Interviewer: A histidine, able both to pack against rings and to form hydrogen bonds, sits on a helix in the site we are discussing. The target is a metallophosphoesterase from Bacillales, and the binder is a nanobody, numbered sequentially rather than by an antibody scheme.

Target: MLTKEKILLDSKVVQKPGNIVSDMDGEKVMLNIDNGNYYNLGEIGGVIWEMIKEPISIERLIYMLMEEFDVEKKDCESHLISFLTNLSSECLIEVLNR

Starting binder: QLQLVETGGGLVKPGGSLRLSCVVSGFDIGVNEMAWVRQAPGKELEWVSSIFADFKATYYEDSVKGRFTISTDNAKNTLYLQMSSLKPEDTAVYYCARFILGLGSIDYWGQGTQVTVSS

Designer: Every structure and every effect on binding here is computed, not measured.

Interviewer: Where does arginine in place of the binder's Ser105, in CDR3, stand relative to the start?

Designer: Ahead in predicted binding, so it becomes the running best. The start has no reliable pose, whereas this variant settles with Arg105 grazing the target's Tyr39 and Glu90. Attraction to the glutamate probably helps.

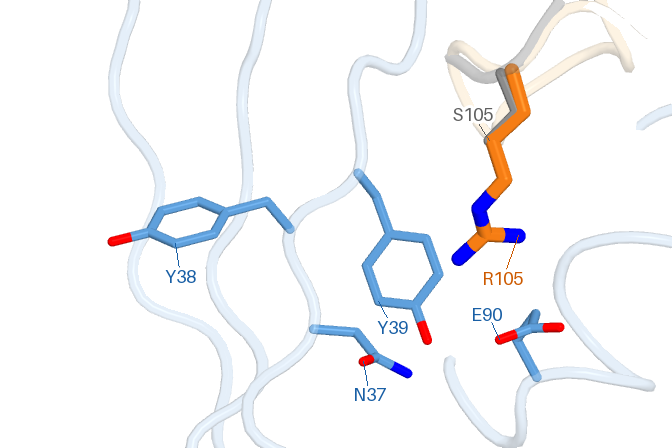
Arginine (orange) in place of Ser105 (gray), with target residues including Tyr39 and Glu90 in blue. Throughout, dashed lines are the polar contacts of just the one model drawn; the description keeps to bonds found in a majority of the models.

Interviewer: Ala57, in CDR2, brushes the target's Ile44. How does arginine in its place compare?

Designer: It is predicted to fall short, so alanine stays. No dependable pose emerges, perhaps because this version of the binder cannot accommodate the long side chain.

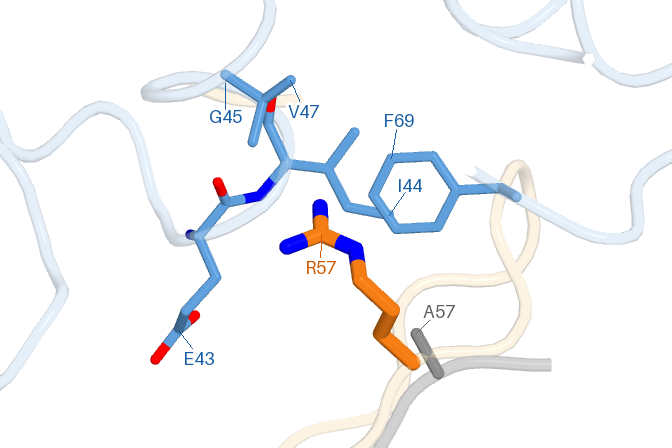
Arginine in place of Ala57, overlaid on the earlier pose near target Glu43, Ile44 and Phe69.

Interviewer: Leu103, in CDR3, rests against the target's Tyr39, Asn86 and Glu90. Does arginine there do anything?

Designer: Yes, it greatly weakens predicted binding, and the pose becomes uncertain. Even with Glu90 nearby, a charge apparently cannot replace leucine's nonpolar packing.

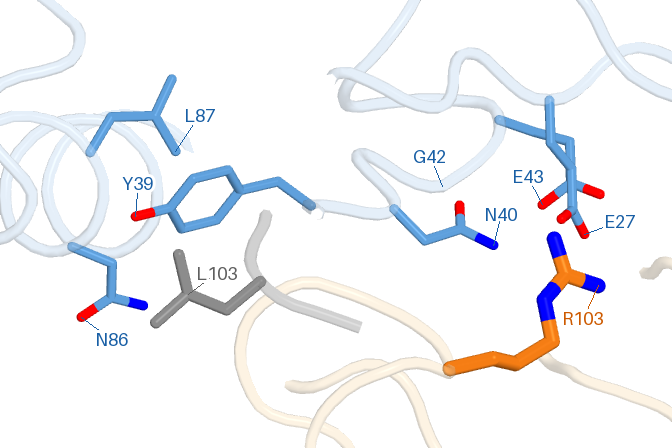
Arginine in place of Leu103, overlaid on the earlier pose near target Tyr39 and Asn86.

Interviewer: Phe52, in CDR2, lies against the target's Ile44 and that histidine, His79. Does histidine in place of Phe52 make a better binder?

Designer: No, a far poorer one in the predictions, with no clear placement. The smaller, more polar ring probably covers this patch less well.

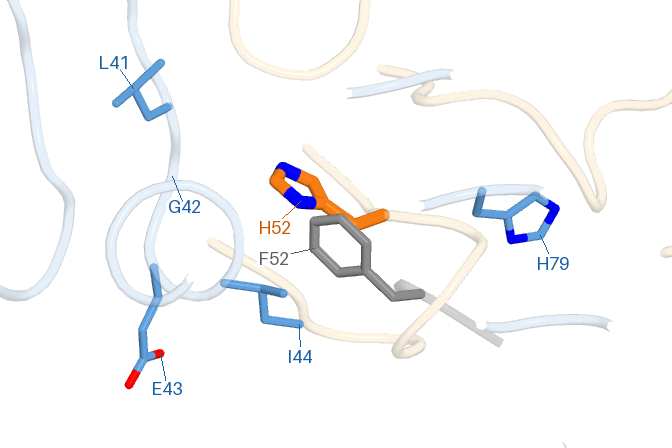
Histidine in place of Phe52, with target Ile44 and His79.

Interviewer: Lys56, in CDR2, packs against the target's Asp70, forms a salt bridge with it and hydrogen-bonds to its backbone. Where does arginine there stand?

Designer: Far behind the running best in modelled binding, without a settled pose. The charge is unchanged, so lysine's reach and compact tip seem to matter.

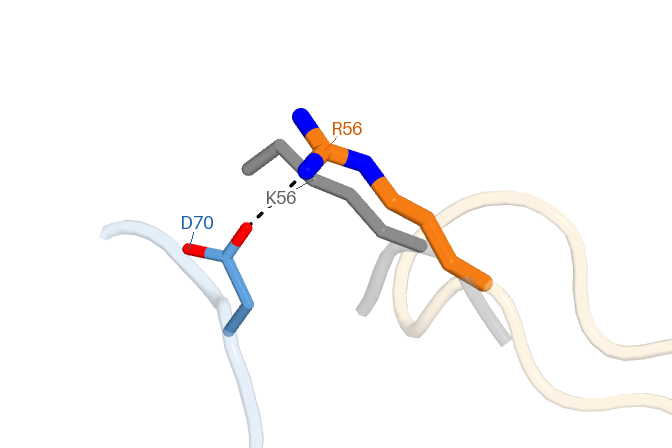
Arginine in place of Lys56, with target Asp70.

Interviewer: Phe99, in CDR3, has no consistent contact with the target. How does isoleucine in its place compare?

Designer: It is predicted to outperform the running best and is carried forward. Isoleucine makes no lasting contact either, so contacts don't explain the gain.

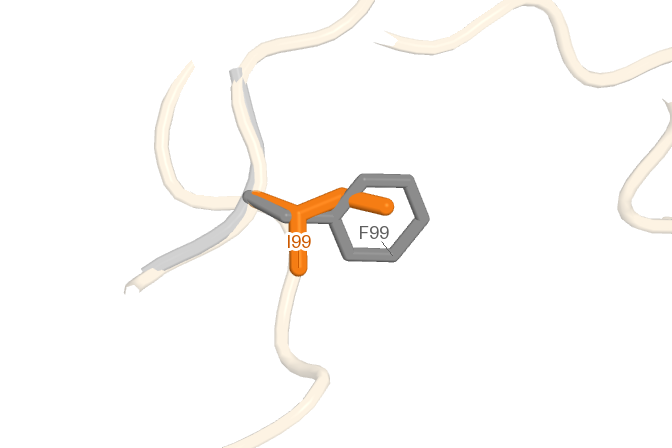
Isoleucine in place of Phe99, with no target residue close enough to draw.

Interviewer: With Ile99 present, does arginine in place of Lys56, the partner of the target's Asp70, affect binding?

Designer: Yes, it sharply weakens predicted binding again and leaves the pose unresolved. Lysine stays, and the case for a specific fit grows.

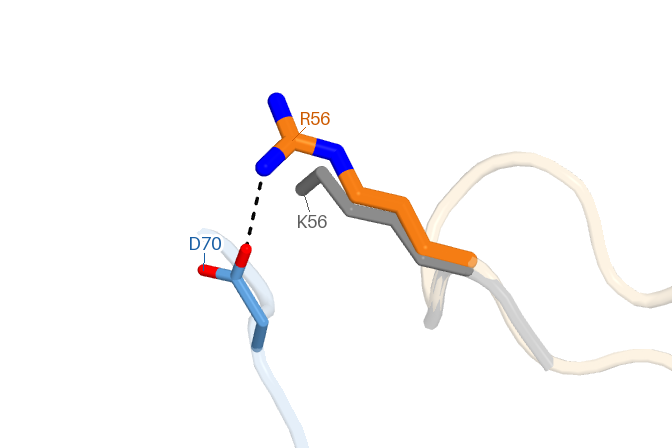
Arginine in place of Lys56, beside target Asp70.

Interviewer: Gly30, in CDR1, makes no regular target contact. Is the variant with valine there a better binder?

Designer: Yes, it is expected to be, and it becomes the running best. Val30 just reaches the target's Asp75. So light a contact explains little, though valine may also restrain the loop.

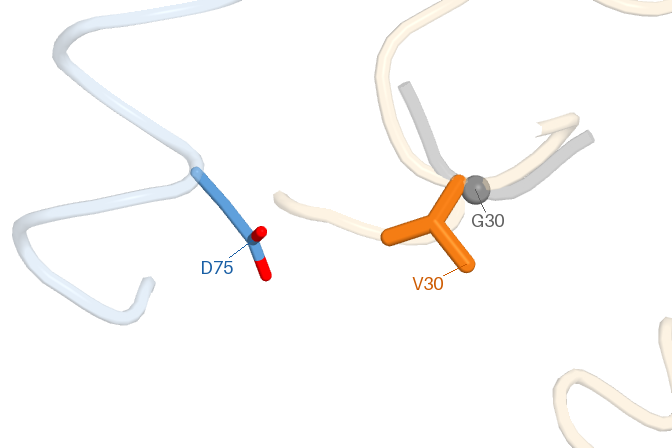
Valine in place of Gly30, with target Asp75.

Interviewer: Gly104, in CDR3, shares a backbone-to-backbone hydrogen bond with the target's Asn40. Where does leucine there stand?

Designer: Far behind in computed binding, with no trustworthy pose. A bulky side chain probably crowds a spot where the two backbones come close.

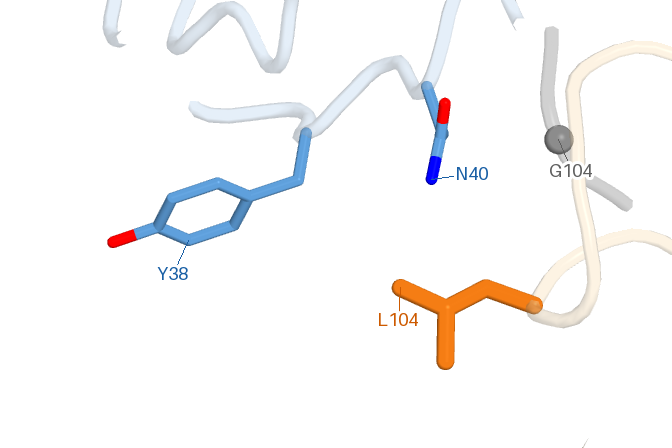
Leucine in place of Gly104, overlaid on the earlier pose near target Tyr38 and Asn40.

Interviewer: How does isoleucine in place of Val30, which skims the target's Asp75, compare?

Designer: Its predicted affinity closely matches the running best, so valine stays. Isoleucine touches Asp75 just as lightly, and its extra carbon seems to add nothing.

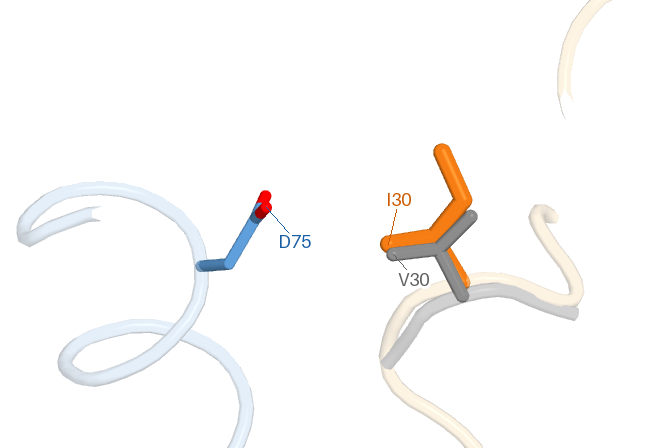
Isoleucine in place of Val30, with target Asp75.

Interviewer: Gly102, in CDR3, lightly contacts the target's Tyr39, Asn40, Leu41, Phe83 and Leu87. Does aspartate there change anything?

Designer: Yes, modelled binding drops steeply and no convincing pose remains. These tight, largely nonpolar surroundings probably suit neither the added size nor the charge.

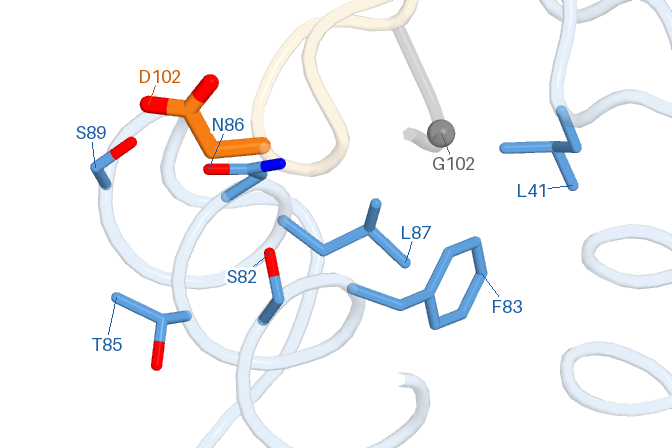
Aspartate in place of Gly102, overlaid on the earlier pose near target Leu41, Phe83 and Leu87.

Interviewer: Does alanine in place of Gly104, the backbone partner of the target's Asn40, make a better binder?

Designer: No, they are predicted to be on par, and glycine stays. Alanine packs against Asn40. The binder's Val31 gains packing with target Ser78 and its Tyr59 a hydrogen bond to target Glu43, while its Phe55 leaves target Leu65. There seems to be room for a methyl group, though not for leucine.

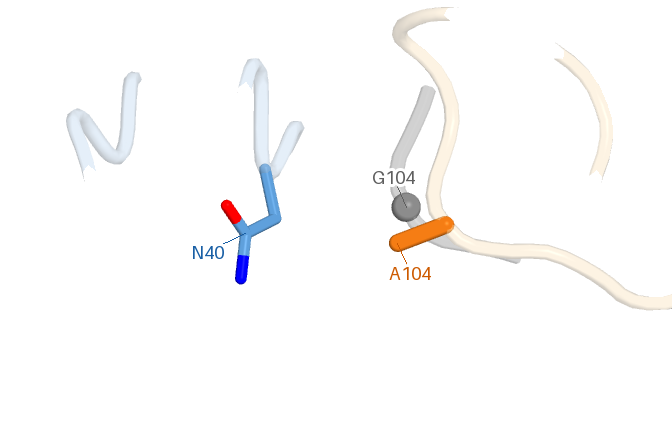
Alanine in place of Gly104, with target Asn40.

Interviewer: Where does asparagine in place of Gly102, beside the target's Leu41 and Phe83, stand?

Designer: Far behind in predicted binding, with its placement uncertain. Asparagine is neutral, so charge alone is unlikely to explain the aspartate result.

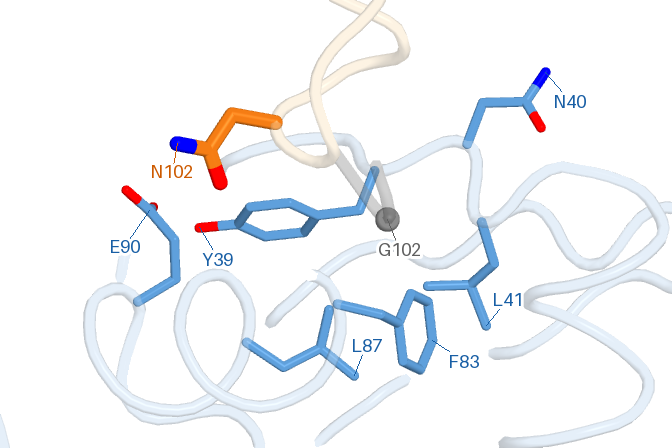
Asparagine in place of Gly102, overlaid on the earlier pose near target Tyr39, Leu41 and Phe83.

Interviewer: Ile100, in CDR3, grazes the target's Asn86. How does lysine in its place compare?

Designer: It comes out about equal in computed affinity, so isoleucine stays. Lysine lies against Asn86, suggesting that either side chain's carbons can serve here.

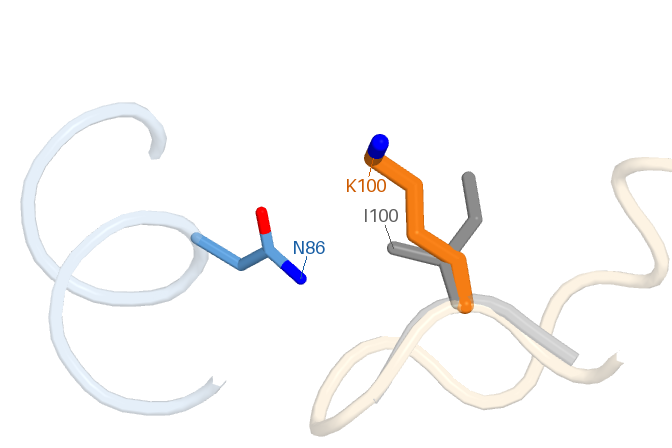
Lysine in place of Ile100, with target Asn86.

Interviewer: On the current running best, does arginine in place of Ala57, which brushes the target's Ile44, do anything?

Designer: Yes, it strengthens predicted binding and is kept. Arg57 forms a salt bridge with the target's Glu43 and leans on its Phe69. The binder's Val31, Tyr59 and Ile100 engage target Ser78, Glu43 and Asn86 respectively, while its Phe55 loses target Leu65 and its Gly104 loses the bond to target Asn40. This mutation fares worse without Ile99 and Val30, so one or both may set the loops up to receive it.

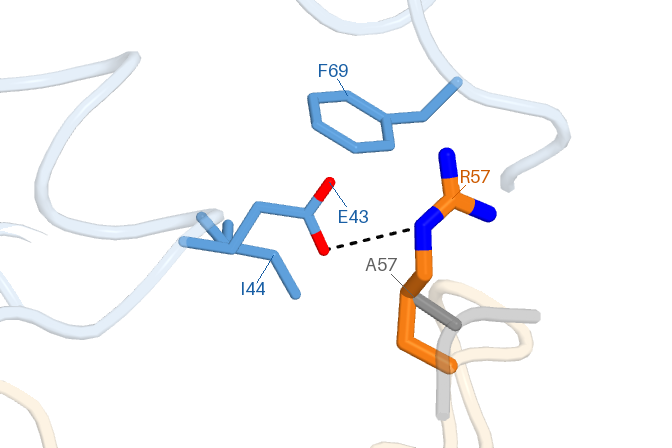
Arginine in place of Ala57, with target Glu43, Ile44 and Phe69.

Interviewer: Gly102 sits close to the target's nonpolar Leu41, Phe83 and Leu87. Is the variant with leucine there a better binder?

Designer: No, it is predicted to be far poorer, with no reliable pose, so glycine stays. Charged, polar and nonpolar replacements all fare badly, which suggests too little space or a backbone shape that needs glycine.

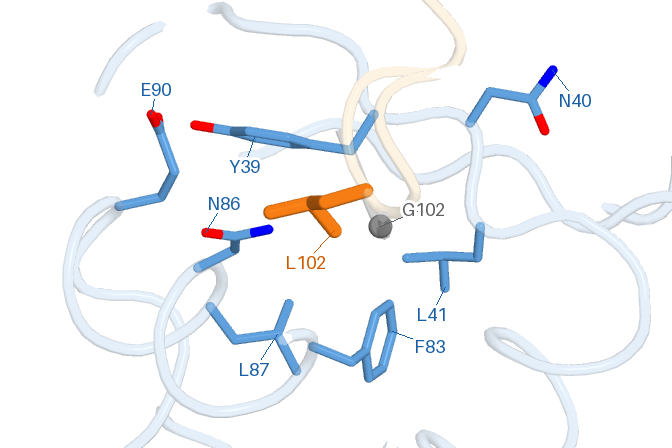
Leucine in place of Gly102, with target Tyr39, Leu41, Phe83 and Leu87.

Interviewer: Which design is best overall?

Designer: The one with Val30, Arg57, Ile99 and Arg105. Its predicted binding is far better than the start's, and its interface is modelled with confidence.

Its sequence is: QLQLVETGGGLVKPGGSLRLSCVVSGFDIVVNEMAWVRQAPGKELEWVSSIFADFKRTYYEDSVKGRFTISTDNAKNTLYLQMSSLKPEDTAVYYCARIILGLGRIDYWGQGTQVTVSS

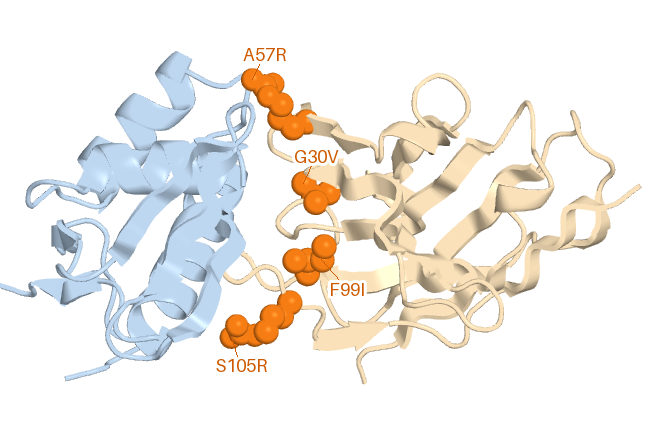
The whole final complex, with the target pale blue, the binder pale orange and side chains that differ from the start as orange spheres.

Interviewer: What does this target want from a binder?

Designer: In CDR2, the predictions favor phenylalanine at 52 against the target's Ile44 and His79, lysine at 56 for its Asp70 and, with Val30 and Ile99 present, arginine at 57 for its Glu43. The binder's Asp54, Phe55 and Leu101 also gather around His79, though no variant tests them.

In CDR3, they favor isoleucine over phenylalanine at 99, glycine at 102, nonpolar leucine at 103, glycine or alanine at 104, and arginine at 105, which ends up salt-bridged to the target's Glu90. Position 100 accepts isoleucine or lysine, and position 30 in CDR1 accepts valine or isoleucine. They disfavor bulk at 102 or 104, arginine at 103, and even the mild-looking mutations to histidine at 52 and arginine at 56.